Minibinder design against a bacterial multidrug transporter

Target, a bacterial multidrug transporter: MRFLVHITCGPEQPTRAALAFFVARAAVEEGHETSVFLAGDAVQLLRDAVLDAAVGLGTGSLREHYDKLVAGGAKFYLSGGSSKARGVSDADLAGKSFEFGNPTLLVRLAAENDKVLCY

Starting binder: GLERVERIADRYFREMVREIRKAKYEDPDYEYYARSEFKSAMIYIEKLVKKGDLEEARAFLRSQERWLERSKRDGEPAFVREAIVKAIREILS

Structure prediction before any mutation:
């Protein structure tokens, strides 16, 4: 199936952010084609400092989940407006496979996917 | 060296911007975001080439190729992904 995981929590909620990545990872590991859309504070999650530091209580390491998502071919989308507002730079995103998106793209992705999970 | 990488990156960057402008997308920020995506990829490739880590550079290229295929299958605009793939292929050739 095709899964969309929409995440709006950031490094200020490490347990929830790690949980969201962990759920997306579970979809990948179950053989589903998975997309992850990061908006709001969640756009910060792809900064290396955040990936390395965020560990959720009972939900694991953000970095470990991220690495499994990438290895499993999950596609990441970042809200362009949210990223610009928070100063997410080209250097922050170097080496990350991602595409910028907006609310219109999010709605289209939701319509194209079979299941949508929101965090 | 790195001068060659920068020249190749600049050429495909300019080509990408021209193609985006020809397409006249409604979103006024599309070009801004495309520029950022391309630059992020080239920052990484330059770092890998400088280190001599060509195995990782080829792995990154394969990842970008898979995303390009997915974008084409889904009918999504692919200007940025096409430019990144073309640039990296030539850089590593």
């Amino acid at each position: 199936m095709r899964f969309l995981v929409h995440i709006t929590c950031g490094p200020e909620q490490p347990t929830r952010a790690a949980l969201a990545f962990f759920v997306a990872r579970a979809a990948v590991e179950e053989g589903h084609e998975t997309s992850v859309f990061l908006a709001g504070d969640a756009v910060q999650l792809l900064r290396d400092a955040v990936l390395d530091a965020a560990v959720g209580l009972g939900t694991g390491s953000l970095r470990e989940h991220y690495d499994k998502l990438v290895a499993g071919g999950a596609k990441f989308y970042l809200s362009g407006g949210s990223s610009k507002a928070r100063g997410v730079s080209d250097a922050d995103l170097a080496g990350k496979s991602f595409e910028f998106g907006n609310p219109t793209l999010l709605v289209r992705l939701a319509a194209e996917n079979d299941k949508v999970l929101c965090y | 060296g790195l001068e060659r990488v920068e020249r190749i990156a600049d050429r495909y960057f300019r080509e990408m911007v021209r193609e985006i402008r020809k397409a006249k997308y409604e979103d006024p920020d599309y070009e801004y975001y495309a520029r950022s995506e391309f630059k992020s990829a080239m920052i990484y490739i330059e770092k890998l080439v400088k280190k001599g880590d060509l195995e990782e550079a080829r792995a990154f290229l394969r990842s970008q190729e898979r995303w390009l295929e997915r974008s084409k299958r889904d009918g999504e605009p692919a200007f940025v992904r096409e430019a990144i793939v073309k640039a990296i292929r030539e850089i590593l050739s």

All structures here are modeled, and every effect on binding is predicted rather than measured.

The first candidate makes the change Glu37Tyr in binder helix 2, and predicted binding is much weaker. Glu37 lies against target Phe98, Glu99 and Phe100 and hydrogen-bonds to the Phe100 backbone. Tyrosine yields no reliable pose, perhaps because its ring is too large here. The starting binder remains the baseline.

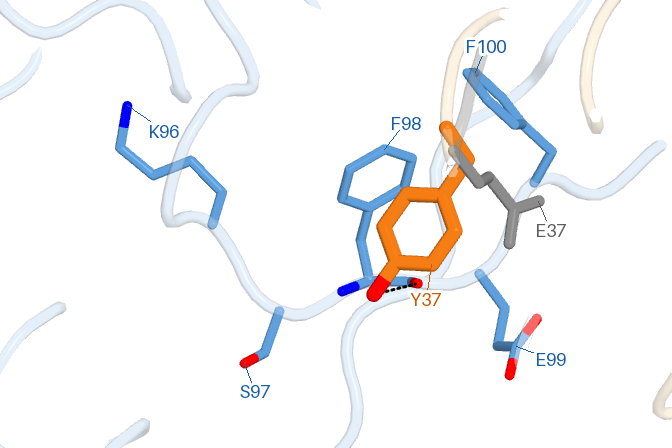
Glu37Tyr near target Phe98, Glu99 and Phe100, with the old side chain gray, the new one orange and target residues blue. These views use one predicted model apiece and draw its polar contacts as dashes; a bond that most other predictions lack is treated as absent in the text.

Glu37His comes next, with Trp67Phe in helix 3. Predicted binding is much stronger. His37 packs against target Phe98 and Phe100 and bonds to the Phe98 backbone. Phe67 keeps target Lys75 and Ser97, trading Phe76 and Phe98 for Ala74. Removing an acid beside target Glu99 may help, though neither change is isolated. Both enter the baseline.

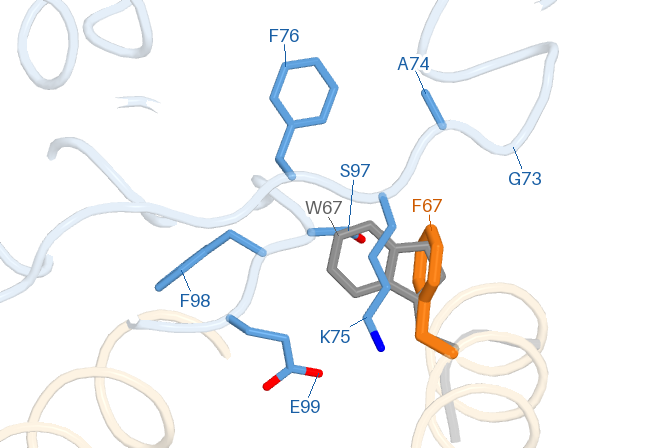
Trp67Phe among target Ala74, Lys75, Phe76, Ser97 and Phe98.

Tyr33Gly, in helix 2, makes predicted binding much weaker. Tyr33 covers target Gly80 and Phe100 and bonds to the Gly80 and Gly81 backbones, while glycine only grazes Phe100. Lost packing is a likely cause, and glycine may also loosen the helix.

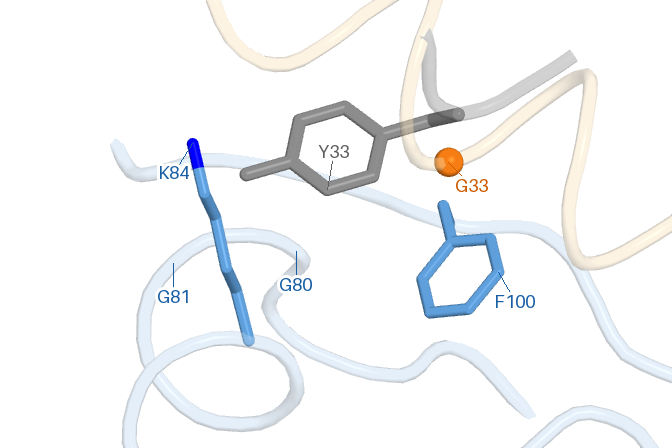
Tyr33Gly beside target Gly80, Gly81 and Phe100.

With Ser40Glu in helix 2, predicted binding is much weaker. The small serine fits against target Asp90 and Leu93, whereas glutamate leaves the binder without a dependable placement. A longer, acidic side chain could both crowd the site and repel that aspartate.

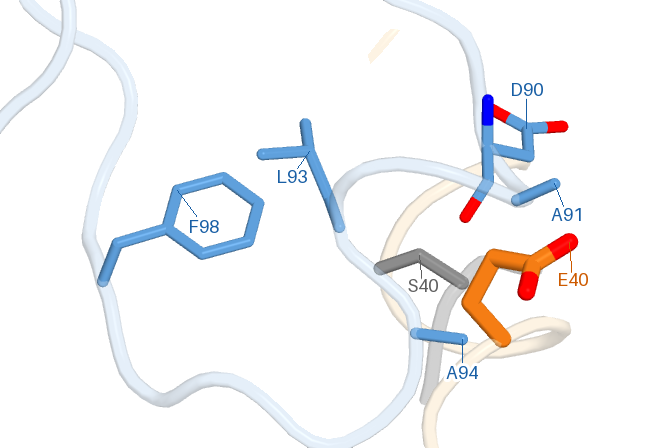
Ser40Glu near target Asp90 and Leu93.

Ser36Arg and His37Tyr in helix 2, plus the loop change Glu76Trp, give much weaker predicted binding. In the baseline these positions hydrogen-bond to target Asp90, the Phe98 backbone and Tyr77, respectively, and binder Glu76 forms a salt bridge with target Lys75. No convincing complex emerges. Tyr37 may be enough to explain this, given its earlier effect alone.

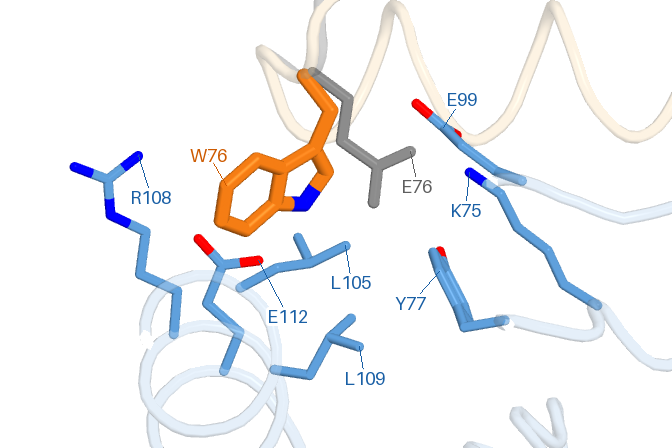
Glu76Trp near target Lys75, Tyr77 and Arg108.

For Glu76Leu with Arg81Val in helix 4, predicted binding is much weaker. Leu76 rests on target Arg108 but gives up the bonds to Lys75 and Tyr77. Val81 loses arginine's hydrogen bond to the target Phe98 backbone and its salt bridge with Glu99. Hydrocarbon side chains cannot replace these polar links, which probably explains the drop.

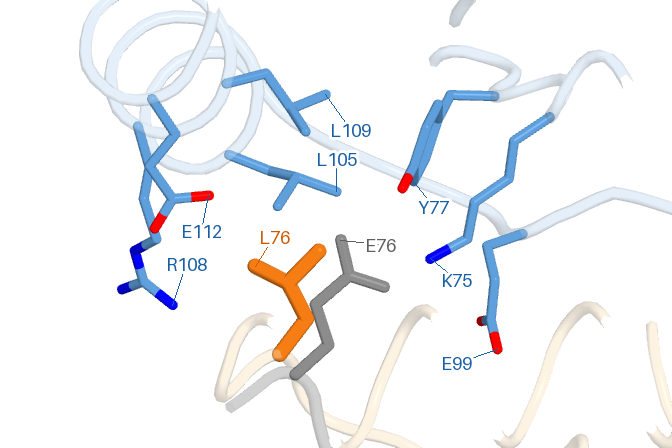
Glu76Leu beside target Lys75, Tyr77 and Arg108.

Tyr44Met, in helix 2, leaves predicted binding much weaker. The tyrosine lies over target Ala94 and Gly95, and with methionine the pose is uncertain. A flat ring may cover this stretch, which is mostly backbone, better than a flexible chain.

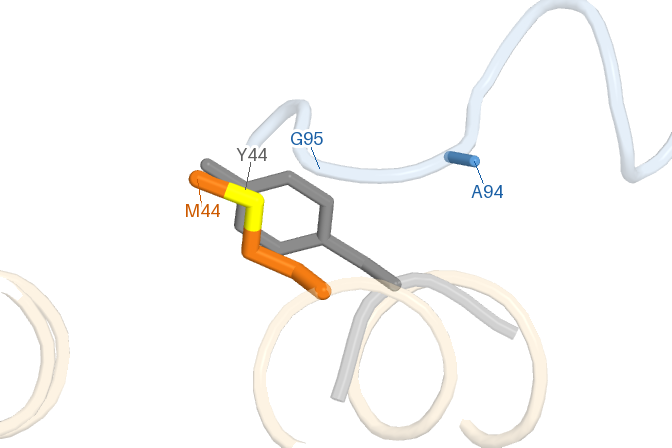
Tyr44Met next to target Ala94 and Gly95.

Arg81Lys gives stronger predicted binding and joins the baseline. Lysine preserves both the bond to the target Phe98 backbone and the salt bridge with Glu99. Elsewhere, binder His37 gains packing on target Glu99, and binder Phe67 on target Gly73. The slimmer cation may let its neighbors settle, but its own contacts do not explain the gain.

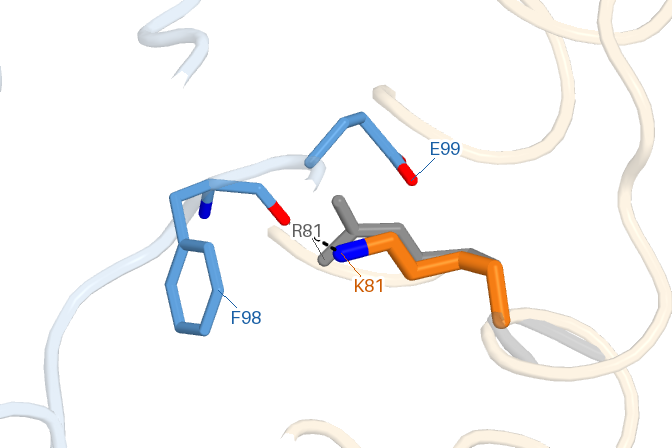
Arg81Lys beside target Phe98 and Glu99.

Combining the loop change Asp27His with Phe67Leu makes predicted binding much weaker. His27 loses aspartate's hydrogen bond to target Asn102. Leu67 still meets target Lys75 and Ser97 but no longer reaches Gly73 and Ala74, as the ring does. Either loss could matter.

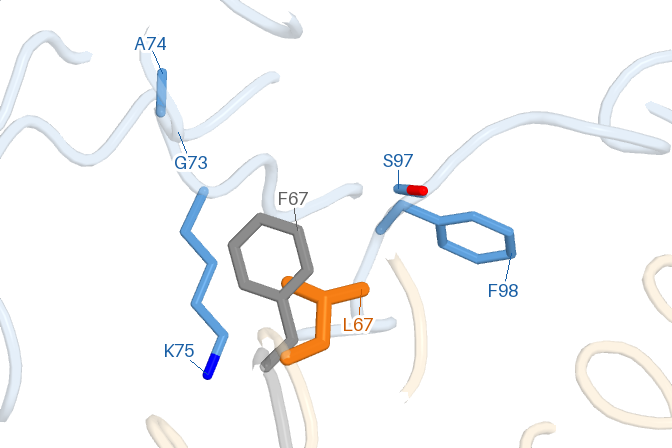
Phe67Leu among target Gly73, Ala74, Lys75 and Ser97.

Arg14Glu, in helix 1, leaves predicted binding about the same. Neither side chain makes lasting contact with the target, which likely explains why reversing the charge matters so little. The baseline keeps Arg14.

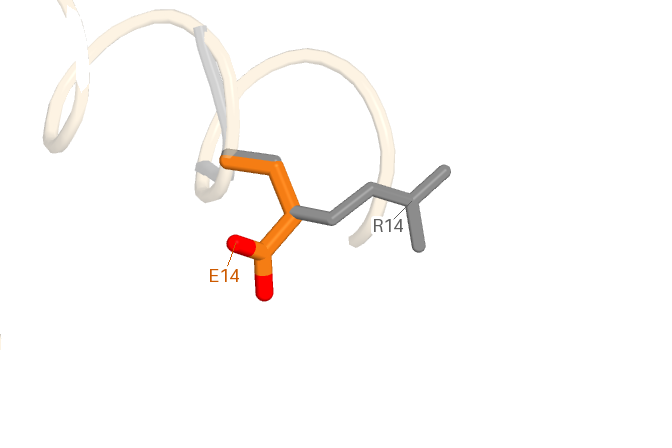
Arg14Glu, with no target residue close enough to show.

Tyr33Thr, Asp74Phe in helix 3, and Glu76Asp together produce much weaker predicted binding. They remove the ring that covers target Gly80 and Phe100, eliminate a salt bridge to target Arg2, and shorten the acid that reaches target Lys75 and Tyr77. The binder has no trustworthy pose, and the effects cannot be separated.

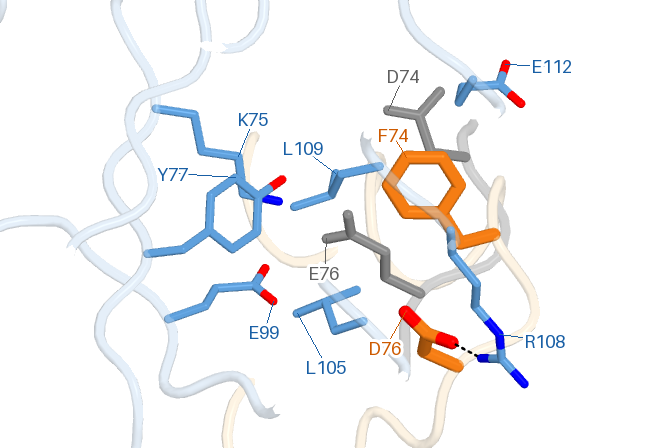
Asp74Phe and Glu76Asp, with target Lys75, Tyr77 and Arg108.

When Ser36Tyr accompanies Ser40Trp, predicted binding is much weaker. The serines sit one helical turn apart, against target Asp90, Leu93 and Phe100. The candidate cannot be placed with confidence, plausibly because two large rings hold helix 2 off the surface.

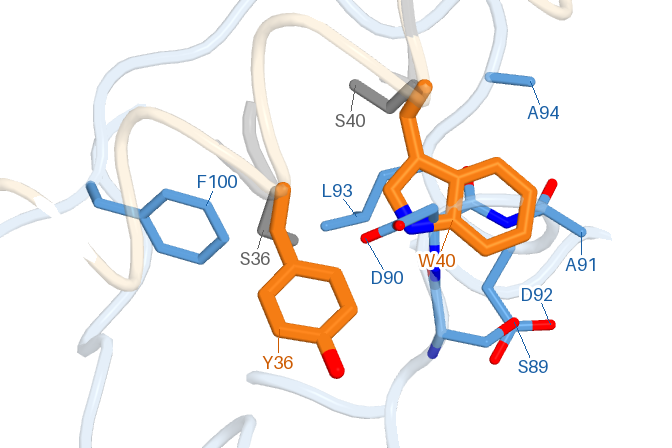
Ser36Tyr and Ser40Trp laid onto the baseline pose, near target Asp90, Leu93 and Phe100.

His37Ser alone makes predicted binding weaker. Serine retains contact with target Phe100 but loses the Phe98 backbone bond and the packing on Phe98 and Glu99, presumably for lack of reach. The baseline is unchanged.

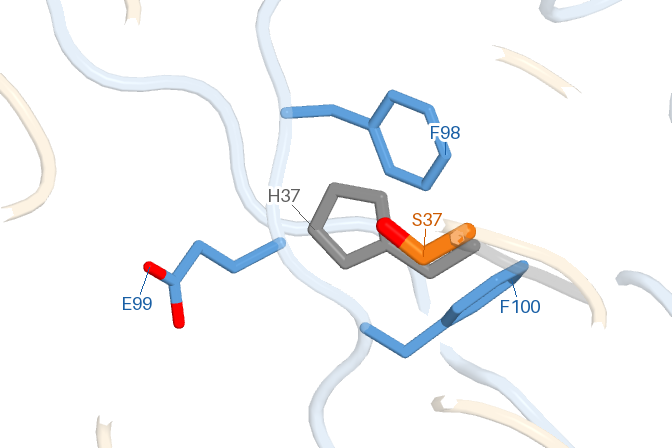
His37Ser beside target Phe98, Glu99 and Phe100.

The next candidate combines Ser36Ile, His37Ser and Lys39Arg, all in helix 2, and predicted binding is stronger. Ile36 gives up serine's hydrogen bond to target Asp90 and packs against both Asp90 and Phe100. Arg39 rests on target Asp90, which lysine hardly reaches, while Ser37 only brushes the target. Binder Asp29 gains a salt bridge with target Lys84, though binder Asp27 loses its bond to target Asn102. Since His37Ser alone is unfavorable, the benefit probably comes from Ile36, Arg39 or both. All three changes carry forward.

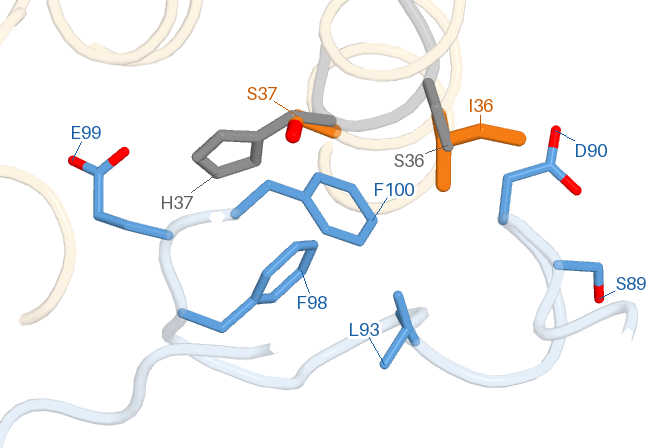
Ser36Ile and His37Ser near target Asp90, Phe98 and Phe100.

With Tyr33Leu, Ser40Ala and Ile43Arg along helix 2, predicted binding is essentially unchanged. Leu33 covers target Gly80 and Phe100 without tyrosine's bond to the Gly81 backbone, and Ala40 packs as serine does. Arg43 keeps contact with target Ala94, adds Ala91 and forms a salt bridge with Asp90. Gains and losses may cancel, and the baseline stands.

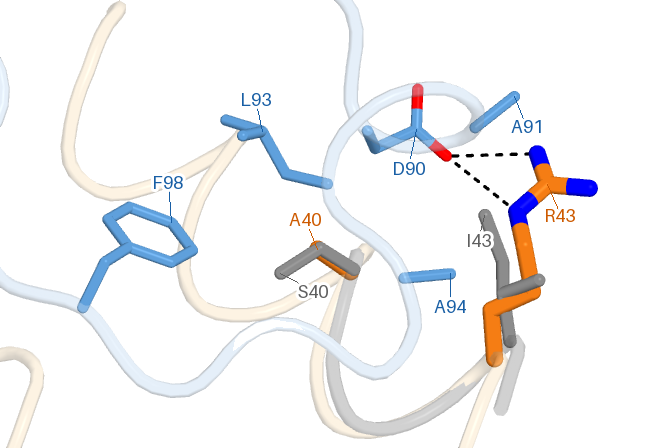
Ser40Ala and Ile43Arg beside target Asp90, Ala91, Leu93 and Ala94.

Arg39Ser, Phe67Trp and Lys81Met make predicted binding much weaker. Ser39 still touches target Asp90, and Trp67 adds contact with target Phe76. Met81, however, loses the bond to the target Phe98 backbone and most contact with Glu99. That is the clearest loss, although it is not tested alone.

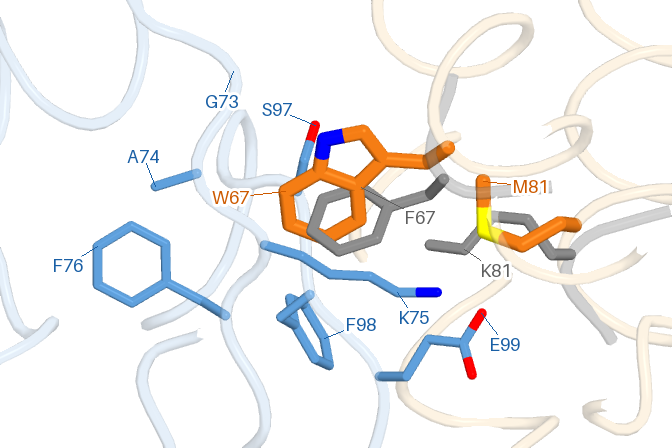
Phe67Trp and Lys81Met near target Lys75, Phe76, Phe98 and Glu99.

Pairing Tyr33Met with Ile36Arg gives weaker predicted binding. Met33 keeps tyrosine's packing but not its bond to target Gly81. Arg36 adds a salt bridge with target Asp90 and hydrogen bonds to Ser83 and the Val88 backbone. Meanwhile, binder Asp29 and Tyr32 both lose hold of target Lys84, and these losses may outweigh the new bonds.

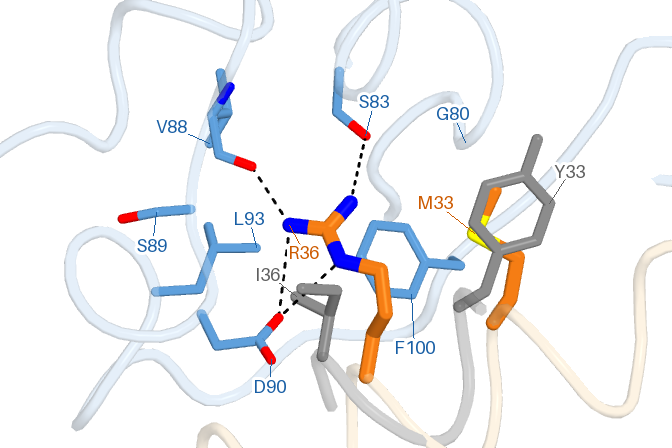
Tyr33Met and Ile36Arg among target Gly80, Ser83, Val88, Asp90 and Phe100.

The best design overall carries Ser36Ile, Glu37Ser, Lys39Arg, Trp67Phe and Arg81Lys. Its interface is confidently modeled, and its predicted binding is much stronger than that of the starting binder.

Final binder: GLERVERIADRYFREMVREIRKAKYEDPDYEYYARISFRSAMIYIEKLVKKGDLEEARAFLRSQERFLERSKRDGEPAFVKEAIVKAIREILS

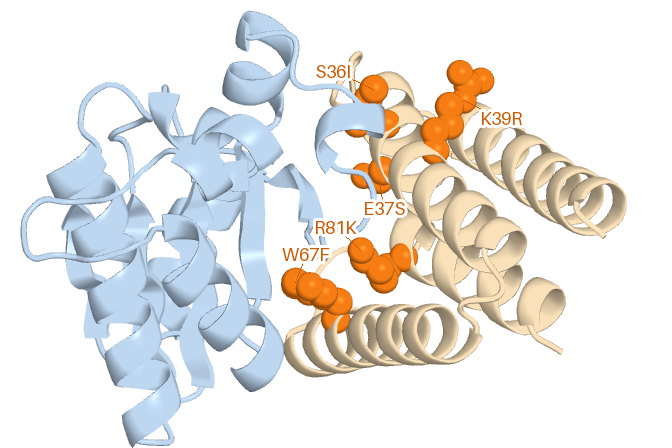
The final complex, with the target pale blue, the binder pale orange and side chains that differ from the start as orange spheres.

The predictions favor a binder whose helix 2 packs closely on the target. Position 33 wants a sizable side chain over target Gly80 and Phe100, and position 44 prefers tyrosine to methionine over target Ala94 and Gly95. Ile36 and Arg39 together suit the surface around target Asp90, with a small residue at 40. At 37, histidine beats serine in isolation, but serine is tolerated alongside Ile36 and Arg39.

Beyond that helix, the favored designs place Phe67 against target Lys75 and Ser97, Glu76 at target Lys75 and Tyr77, and a cation at 81, preferably lysine, by the target Phe98 backbone and Glu99. Binder Arg70, Arg73 and Asp74 add salt bridges to target Glu33 and Arg2, though none is tested alone. The predictions argue against glycine at 33, tyrosine at 37 and glutamate at 40 and, from combined changes only, against large rings at 36 and 40 or nonpolar residues at 76 and 81.